A binder for this histidine phosphatase family protein from Alphaproteobacteria faces a mixed surface: a largely helical site where aromatic and aliphatic side chains lie among charged ones. It has to cover the greasy parts without leaving polar groups buried and unpaired. Every structure here is computed, and every outcome is a model's judgment of the interface, untested by experiment.

Target sequence: MALTLLRHTTPDVAPGICYGRTDLDVVDTFAEEAARVVVSLPRIDRIFSSPLMRCASLADFVGEQTGLSPIRDDRLIEMDFGRWEMQAWGDLPRHELDAWANDFLDARPHGGESVAELTARTRAAIS

Starting nanobody: QVQLQESGGGLVQPGGSLRLSCAASGSIDSFLKVGWYRQAPGKQREQVATILLQVLPIYADSVKGRFTISRDNAKNTVYLQMNSLKPEDTAVYYCNAAWSDGLLGIEDSWGQGTQVTVSS

This is the structural model for those sequences.
């Protein structure tokens, strides 16, 4: 049994904006992007996906091409960035960015999830 | 697992420049955080420059405009270009990275440090 990890296609959001848990849709080049992903895929037997639109859209596209039905799993949702969500990375409070850099695994200056919390739930999903 | 080796330290006059290198024993494409910290005698270690999530560089206020962090993924090396050096920049400089081991575990690595001395 092999595991292949795919990142979602381009989300409909301006460059440089922080997002994780925010449920963003994809841009109109989605079909072209998704087709390129499918061309490079190995043979697969199952598809698991975050329920967020940008991830589910790719999973559904792959499912149509392979004849598989994707399974949604909330534990695969991207990091919750709390108060930083939908703000430009360049506009974030400097002392909060410093706190994150200085305690990368455990700090939650944004009030969302730590890297450690994210890692624990995603690891549980694939075990 | 990933080992970090600093080089490029030395003695330099005020106003001079140095380029520090941090060579990684593995791919730096997997680094979630990589950067430079420094510790002067009798002081706490402080953040100098860090790349977060491979795209977001942050700098300590004391070095902003003078220091630049960069990376060369083909060489698995992270750089700190230090210009307009001041005696206050004298410290041991450490490379630090946090990275994924491919099983969704996160590990943290430090180099041994390289001395930078800015003196007339």
């Amino acid at each position: 049994m092999a595991l292949t990890l795919l990142r979602h296609t381009t989300p409909d959001v301006a460059p440089g904006i922080c997002y994780g848990r925010t449920d963003l849709d994809v841009v109109d080049t989605f079909a072209e992007e998704a087709a390129r992903v499918v061309v490079s895929l190995p043979r697969i037997d199952r598809i698991f996906s975050s329920p967020l639109m940008r991830c589910a859209s790719l999973a559904d596209f792959v499912g149509e091409q392979t004849g598989l039905s994707p399974i949604r799993d909330d534990r695969l949702i991207e990091m919750d960035f709390g108060r930083w969500e939908m703000q430009a990375w360049g506009d974030l409070p400097r002392h909060e960015l410093d706190a994150w850099a200085n305690d990368f695994l455990d700090a939650r200056p944004h009030g969302g999830e730590s890297v450690a919390e994210l890692t624990a739930r995603t690891r549980a999903a694939i075990s | 697992q990933v080992q970090l080796q600093e080089s490029g330290g030395g003695l330099v006059q005020p106003g001079g420049s140095l380029r520090l290198s941090c060579a990684a024993s593995g791919s730096i494409d997997s680094f979630l955080k990589v950067g430079w910290y420094r510790q002067a005698p009798g002081k706490q270690r402080e953040q100098v420059a860090t790349i977060l999530l491979q795209v977001l560089p942050i700098y300590a206020d004391s070095v902003k405009g003078r220091f630049t962090i960069s990376r060369d993924n083909a060489k698995n090396t992270v750089y700190l270009q230090m210009n307009s050096l001041k005696p206050e920049d004298t410290a041991v400089y450490y490379c630090n990275a946090a990275w994924s081991d491919g099983l969704l575990g996160i590990e943290d690595s430090w180099g041994q440090g390289t001395q930078v001395t800015v003196s007339s």

At the start, the binder's L32, K33, L52 and A98 gather around target F104, while its K33 and Y37 hydrogen-bond to the backbone of target A101. CDR2 covers target W89, L97 and W100, and CDR3 reaches target L105, T119, T122 and I126. Each mutant is made from the best design so far, the incumbent, and compared with it.

Per the model, K33Y with L104I probably impairs recognition of the target. In the incumbent, K33 of CDR1 bonds to target A101 and leans on target F104, while L104 of CDR3 rests on target T122 and I126. The mutant cannot be placed reliably, so neither swap can be singled out.

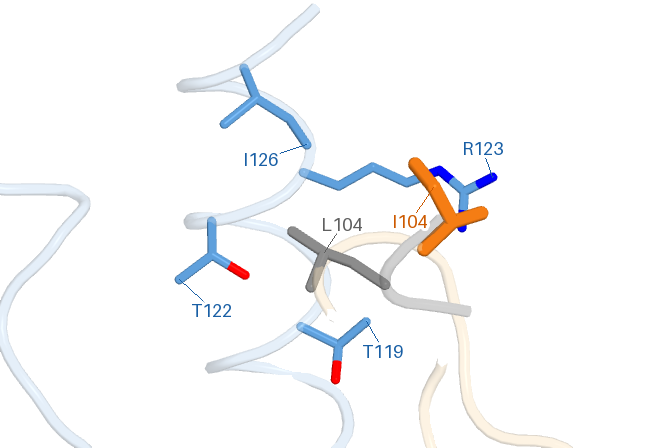
L104I laid onto the incumbent's pose, with the old side chain gray, the new one orange, and target T119, T122, R123 and I126 blue. Here and below, any dashes link polar atoms that lie close in one sampled model; the text follows the consensus of the predictions, so the two can differ.

Against the incumbent, the combination of L56F, A98T, L104G and I106F is predicted to be worse. All four original residues make nonpolar contacts, stretching from target W89 and L97 to target T122 and I126. Glycine removes a side chain and the other swaps add bulk, but without a dependable pose the cause stays open.

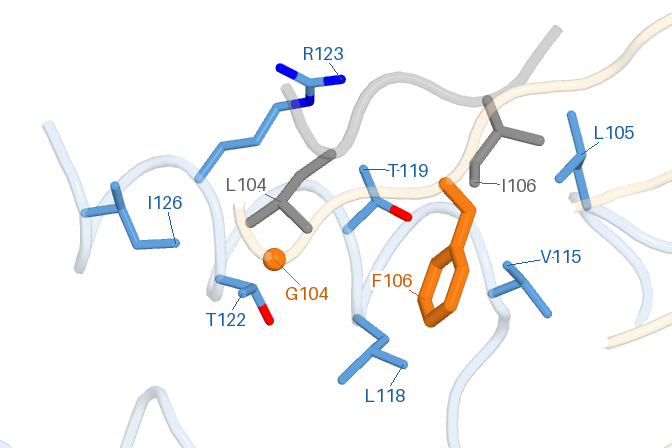
I106F and L104G beside target L105, T119, T122 and I126.

D29S is evaluated for its effect on binding, and the computed call is neutral. Neither aspartate nor serine keeps a contact with the target from this CDR1 position, which may be why the charge matters little. The starting design remains the incumbent.

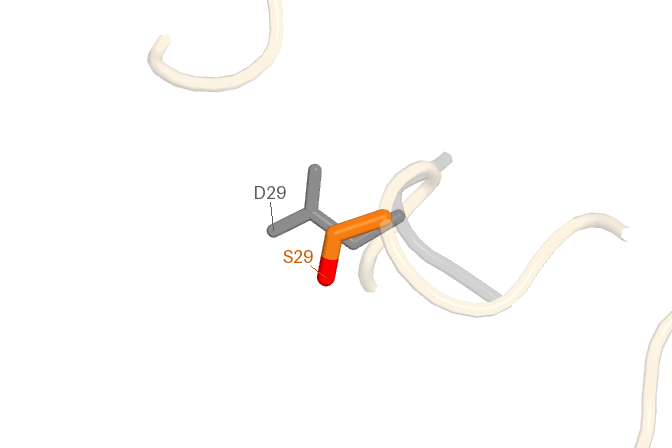
D29S, with no target residue near enough to draw.

The model suggests that K33L with L53V weakens recognition. Leucine lacks the amine that lysine can offer the backbone of target A101, and valine is shorter than the CDR2 leucine lying against target W89 and W100. Either loss could matter, though the mutant's placement is too uncertain to tell.

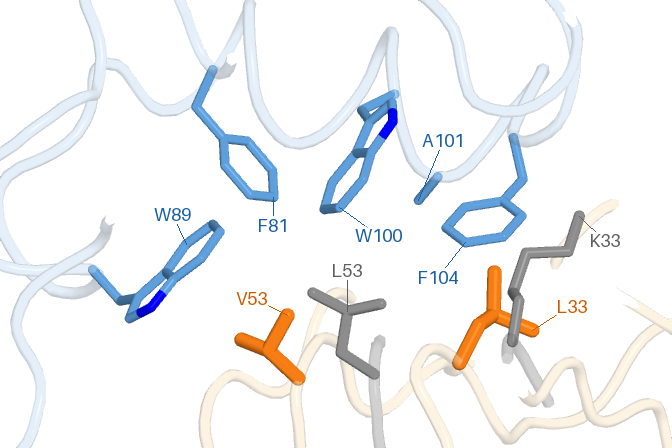
L53V and K33L with target W89, W100, A101 and F104.

Compared with the incumbent, V55Y with G105E is predicted to bind better. In CDR2, V55 has no lasting contact, whereas Y55 lies against target W89 and hydrogen-bonds to it. In CDR3, G105 only grazes target T119 and R123, whereas E105 forms a salt bridge with that arginine. Elsewhere, binder Y37 gains a hydrogen bond to target N102, and binder D61 loses its salt bridge to target R94. Both swaps plausibly help by putting an idle position to work, and both are carried forward.

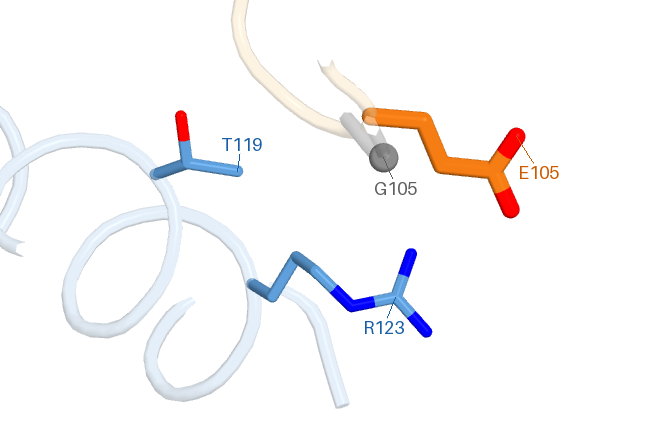
G105E with target T119 and R123.

For K33R, T50Q, I58V and G102S together, the predicted effect on binding is unfavorable. R33 still touches target F104 but loses the bond to target A101, and V58 meets A101 where isoleucine meets target L97. Q50 and S102 give up faint contacts with target A101 and L5, respectively. Binder Y37 also loses its bonds to target A101 and N102, so a disrupted polar network is a reasonable suspect.

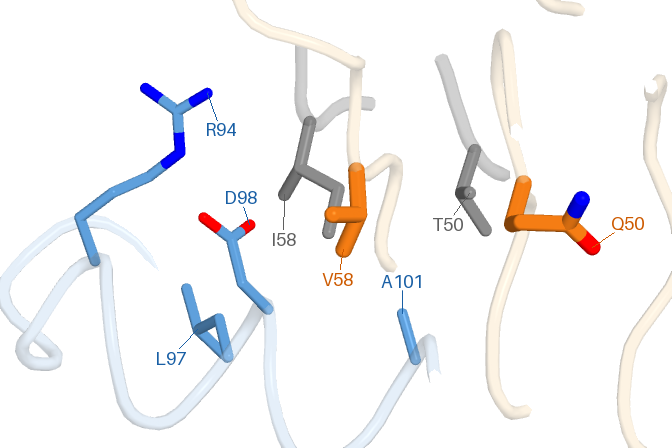
I58V and T50Q with target R94, L97, D98 and A101.

According to the model, L56P, I58L, L104F and D108N together probably enhance recognition. P56 gives up leucine's contacts with target W89 and L97, but L58 keeps hold of L97 and adds target R94. Binder L104 touches target I126 and makes a backbone hydrogen bond to target R123; phenylalanine instead spreads across target L5, T122 and I126. N108 settles against target L105, where aspartate has no stable partner. Broader packing may explain the gain, though no swap is isolated. All four enter the incumbent.

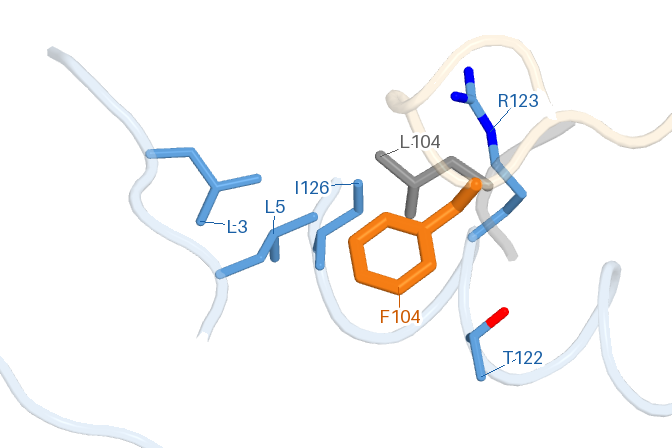
L104F among target L3, L5, T122, R123 and I126.

Next to this incumbent, the mutant bearing L32F, K33R, Y59R and F104H is predicted to be far worse. The swaps alter residues flanking target F104, a tyrosine with a backbone hydrogen bond to target R94, and the ring covering target L5, T122 and I126. No trustworthy pose emerges to show which change does the harm.

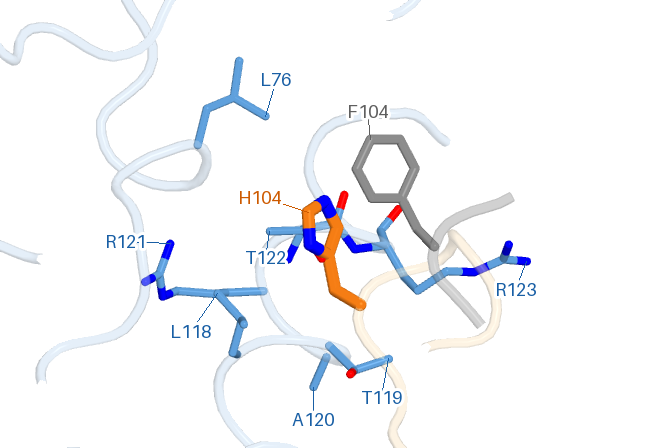
F104H laid onto the incumbent's pose, near target L118, T119, T122 and R123.

A98I is assessed alone, and the computed call on binding is strongly unfavorable. This alanine at the base of CDR3 sits against target F104. The mutant has no reliable placement, but a likely inference is that a methyl group fits here and a branched side chain does not. That agrees with the earlier mutant containing A98T.

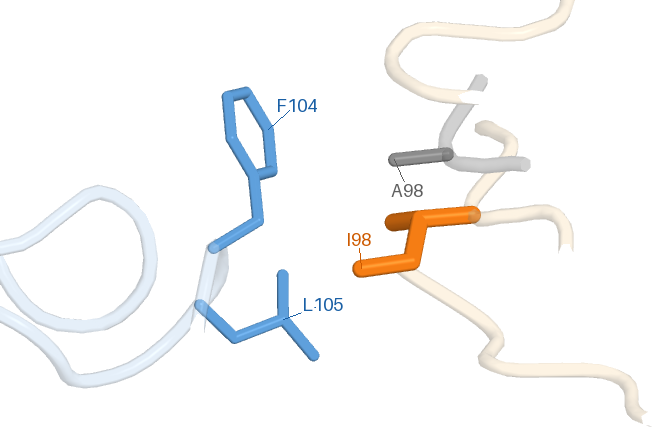
A98I with target F104 and L105.

Per the model, F31M probably leaves recognition intact. Although its CDR1 neighbors touch target F104, position 31 makes no persistent contact as either phenylalanine or methionine. The swap is not kept.

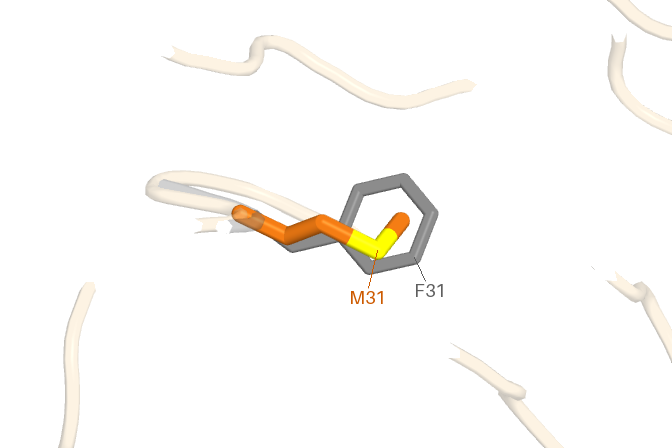
F31M, with no target residue close enough to show.

Relative to the incumbent, L52W, G102Y, F104P and I106P together are predicted to be far worse. Binder L52 nestles among target W100, A101 and F104, where tryptophan may be too large. In CDR3, tyrosine replaces a glycine that skims target L5, while prolines constrain the backbone and replace side chains touching target L5, V115, T122 and I126. These are only candidate causes, since the model finds no convincing arrangement for the mutant.

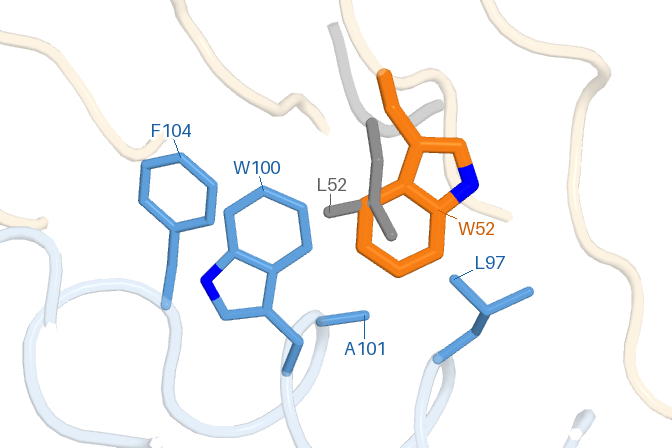
L52W laid onto the incumbent's pose, with target L97, W100, A101 and F104.

When K33R, T50V, L103D and E105Q are evaluated together, the binding prediction is strongly unfavorable. R33 keeps the bond to target A101 this time, while V50 only brushes the alanine that threonine rests on. Q105 loses the salt bridge to target R123, and D103 forms one in its place. Elsewhere, binder Y37 loses its hydrogen bonds to target A101 and N102, as does binder Y55 to target W89. The new charge pair apparently cannot offset such losses.

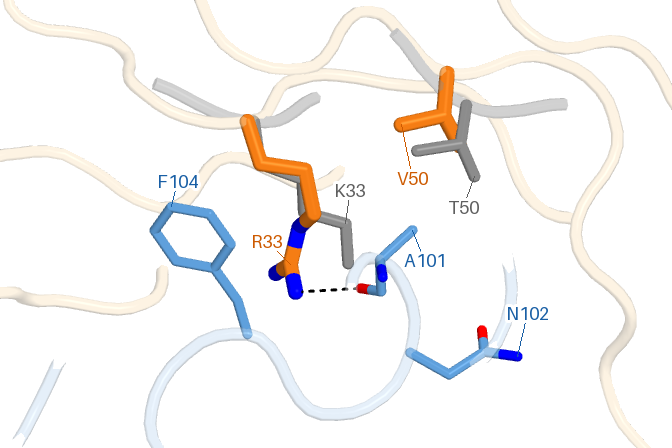
K33R and T50V with target A101, N102 and F104.

Set against the incumbent, E105Y is predicted to bind better. Glutamate's salt bridge with target R123 gives way to a tyrosine lying against the same residue. Arginine has a flat charged group and a hydrocarbon stem, both good partners for an aromatic ring, and such packing may be worth more here than an ion pair that competes with water. The gain belongs to this swap alone, and Y105 is carried forward.

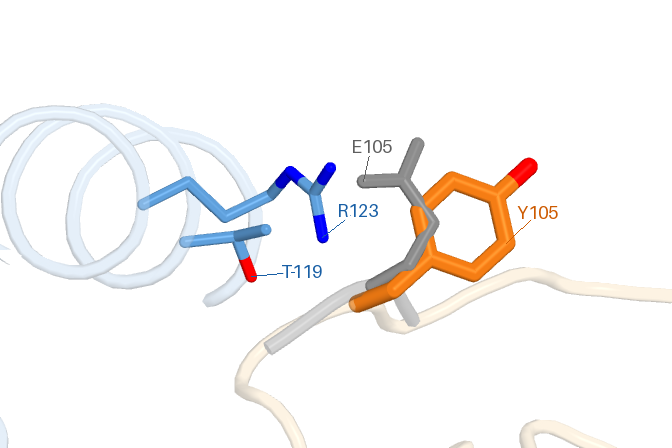
E105Y with target T119 and R123.

In the model, F104R probably impairs recognition severely. The binder's phenylalanine spans target L5, T122 and I126, whereas arginine retains only T122. The likely cost is lost hydrophobic contact, perhaps compounded by bringing a charge to a greasy patch.

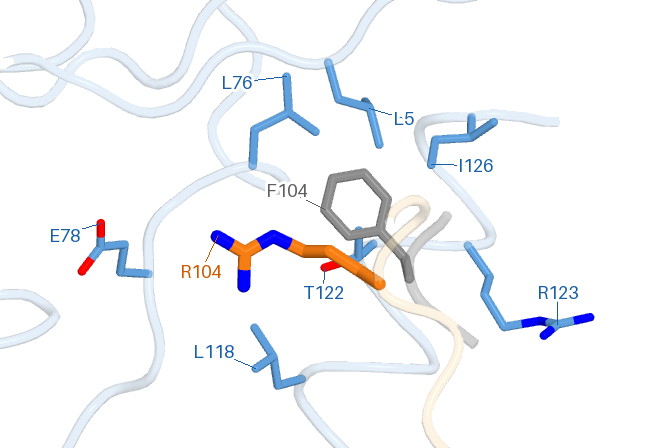
F104R with target L5, T122, R123 and I126.

For L32E, Y55G, G102L and Y105R together, the computed verdict on binding is strongly unfavorable. E32 still touches target F104, but puts an acid beside that nonpolar ring. G55 loses tyrosine's hydrogen bond and most of its contact with target W89, and L102 merely grazes target L3 and L5, little more than glycine does. R105 stays against target R123 but brings like charges together. Several of these changes could contribute, and the incumbent stands.

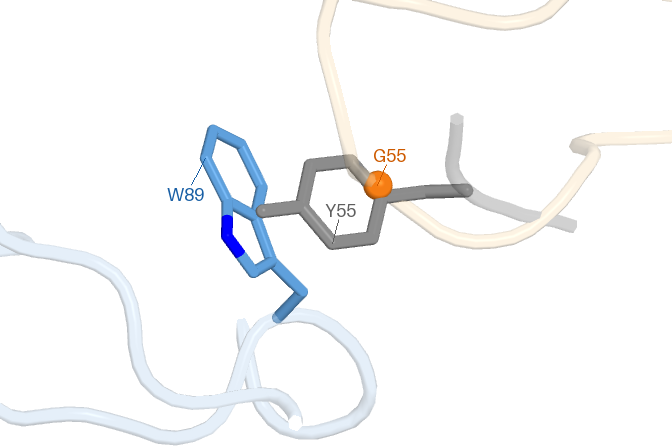
Y55G with target W89.

The best design overall carries V55Y, L56P, I58L, L104F, G105Y (by way of glutamate) and D108N. It is predicted to bind far better than the start, with moderate confidence in the modelled interface.

Final nanobody: QVQLQESGGGLVQPGGSLRLSCAASGSIDSFLKVGWYRQAPGKQREQVATILLQYPPLYADSVKGRFTISRDNAKNTVYLQMNSLKPEDTAVYYCNAAWSDGLFYIENSWGQGTQVTVSS

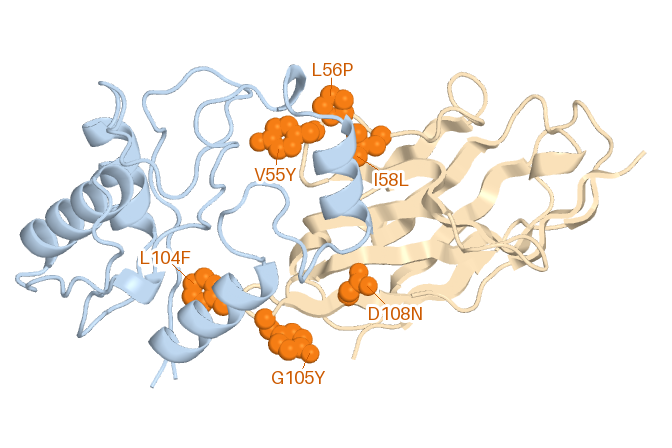
The final complex, with the target pale blue, the binder pale orange, and side chains that differ from the start as orange spheres.

For this target, the predictions favor preserving the core around target W100, A101 and F104: leucines at binder positions 32 and 52, threonine at 50, a small alanine at 98, and hydrogen bonds from K33 and Y37. Every mutant that replaces K33 fares worse, though always in company with other swaps. Around that core they favor aromatic rings, with binder Y55 on target W89, binder F104 on target L5, T122 and I126, and binder Y105 on target R123; single swaps support the latter two. Binder L53 and L58 supply aliphatic cover for the target's tryptophans and L97, respectively. The clearest things to avoid are branched bulk at binder position 98 and arginine at 104. On weaker evidence, the predictions also disfavor a positive charge facing target R123 and any set of swaps that costs binder Y37 its hydrogen bonds.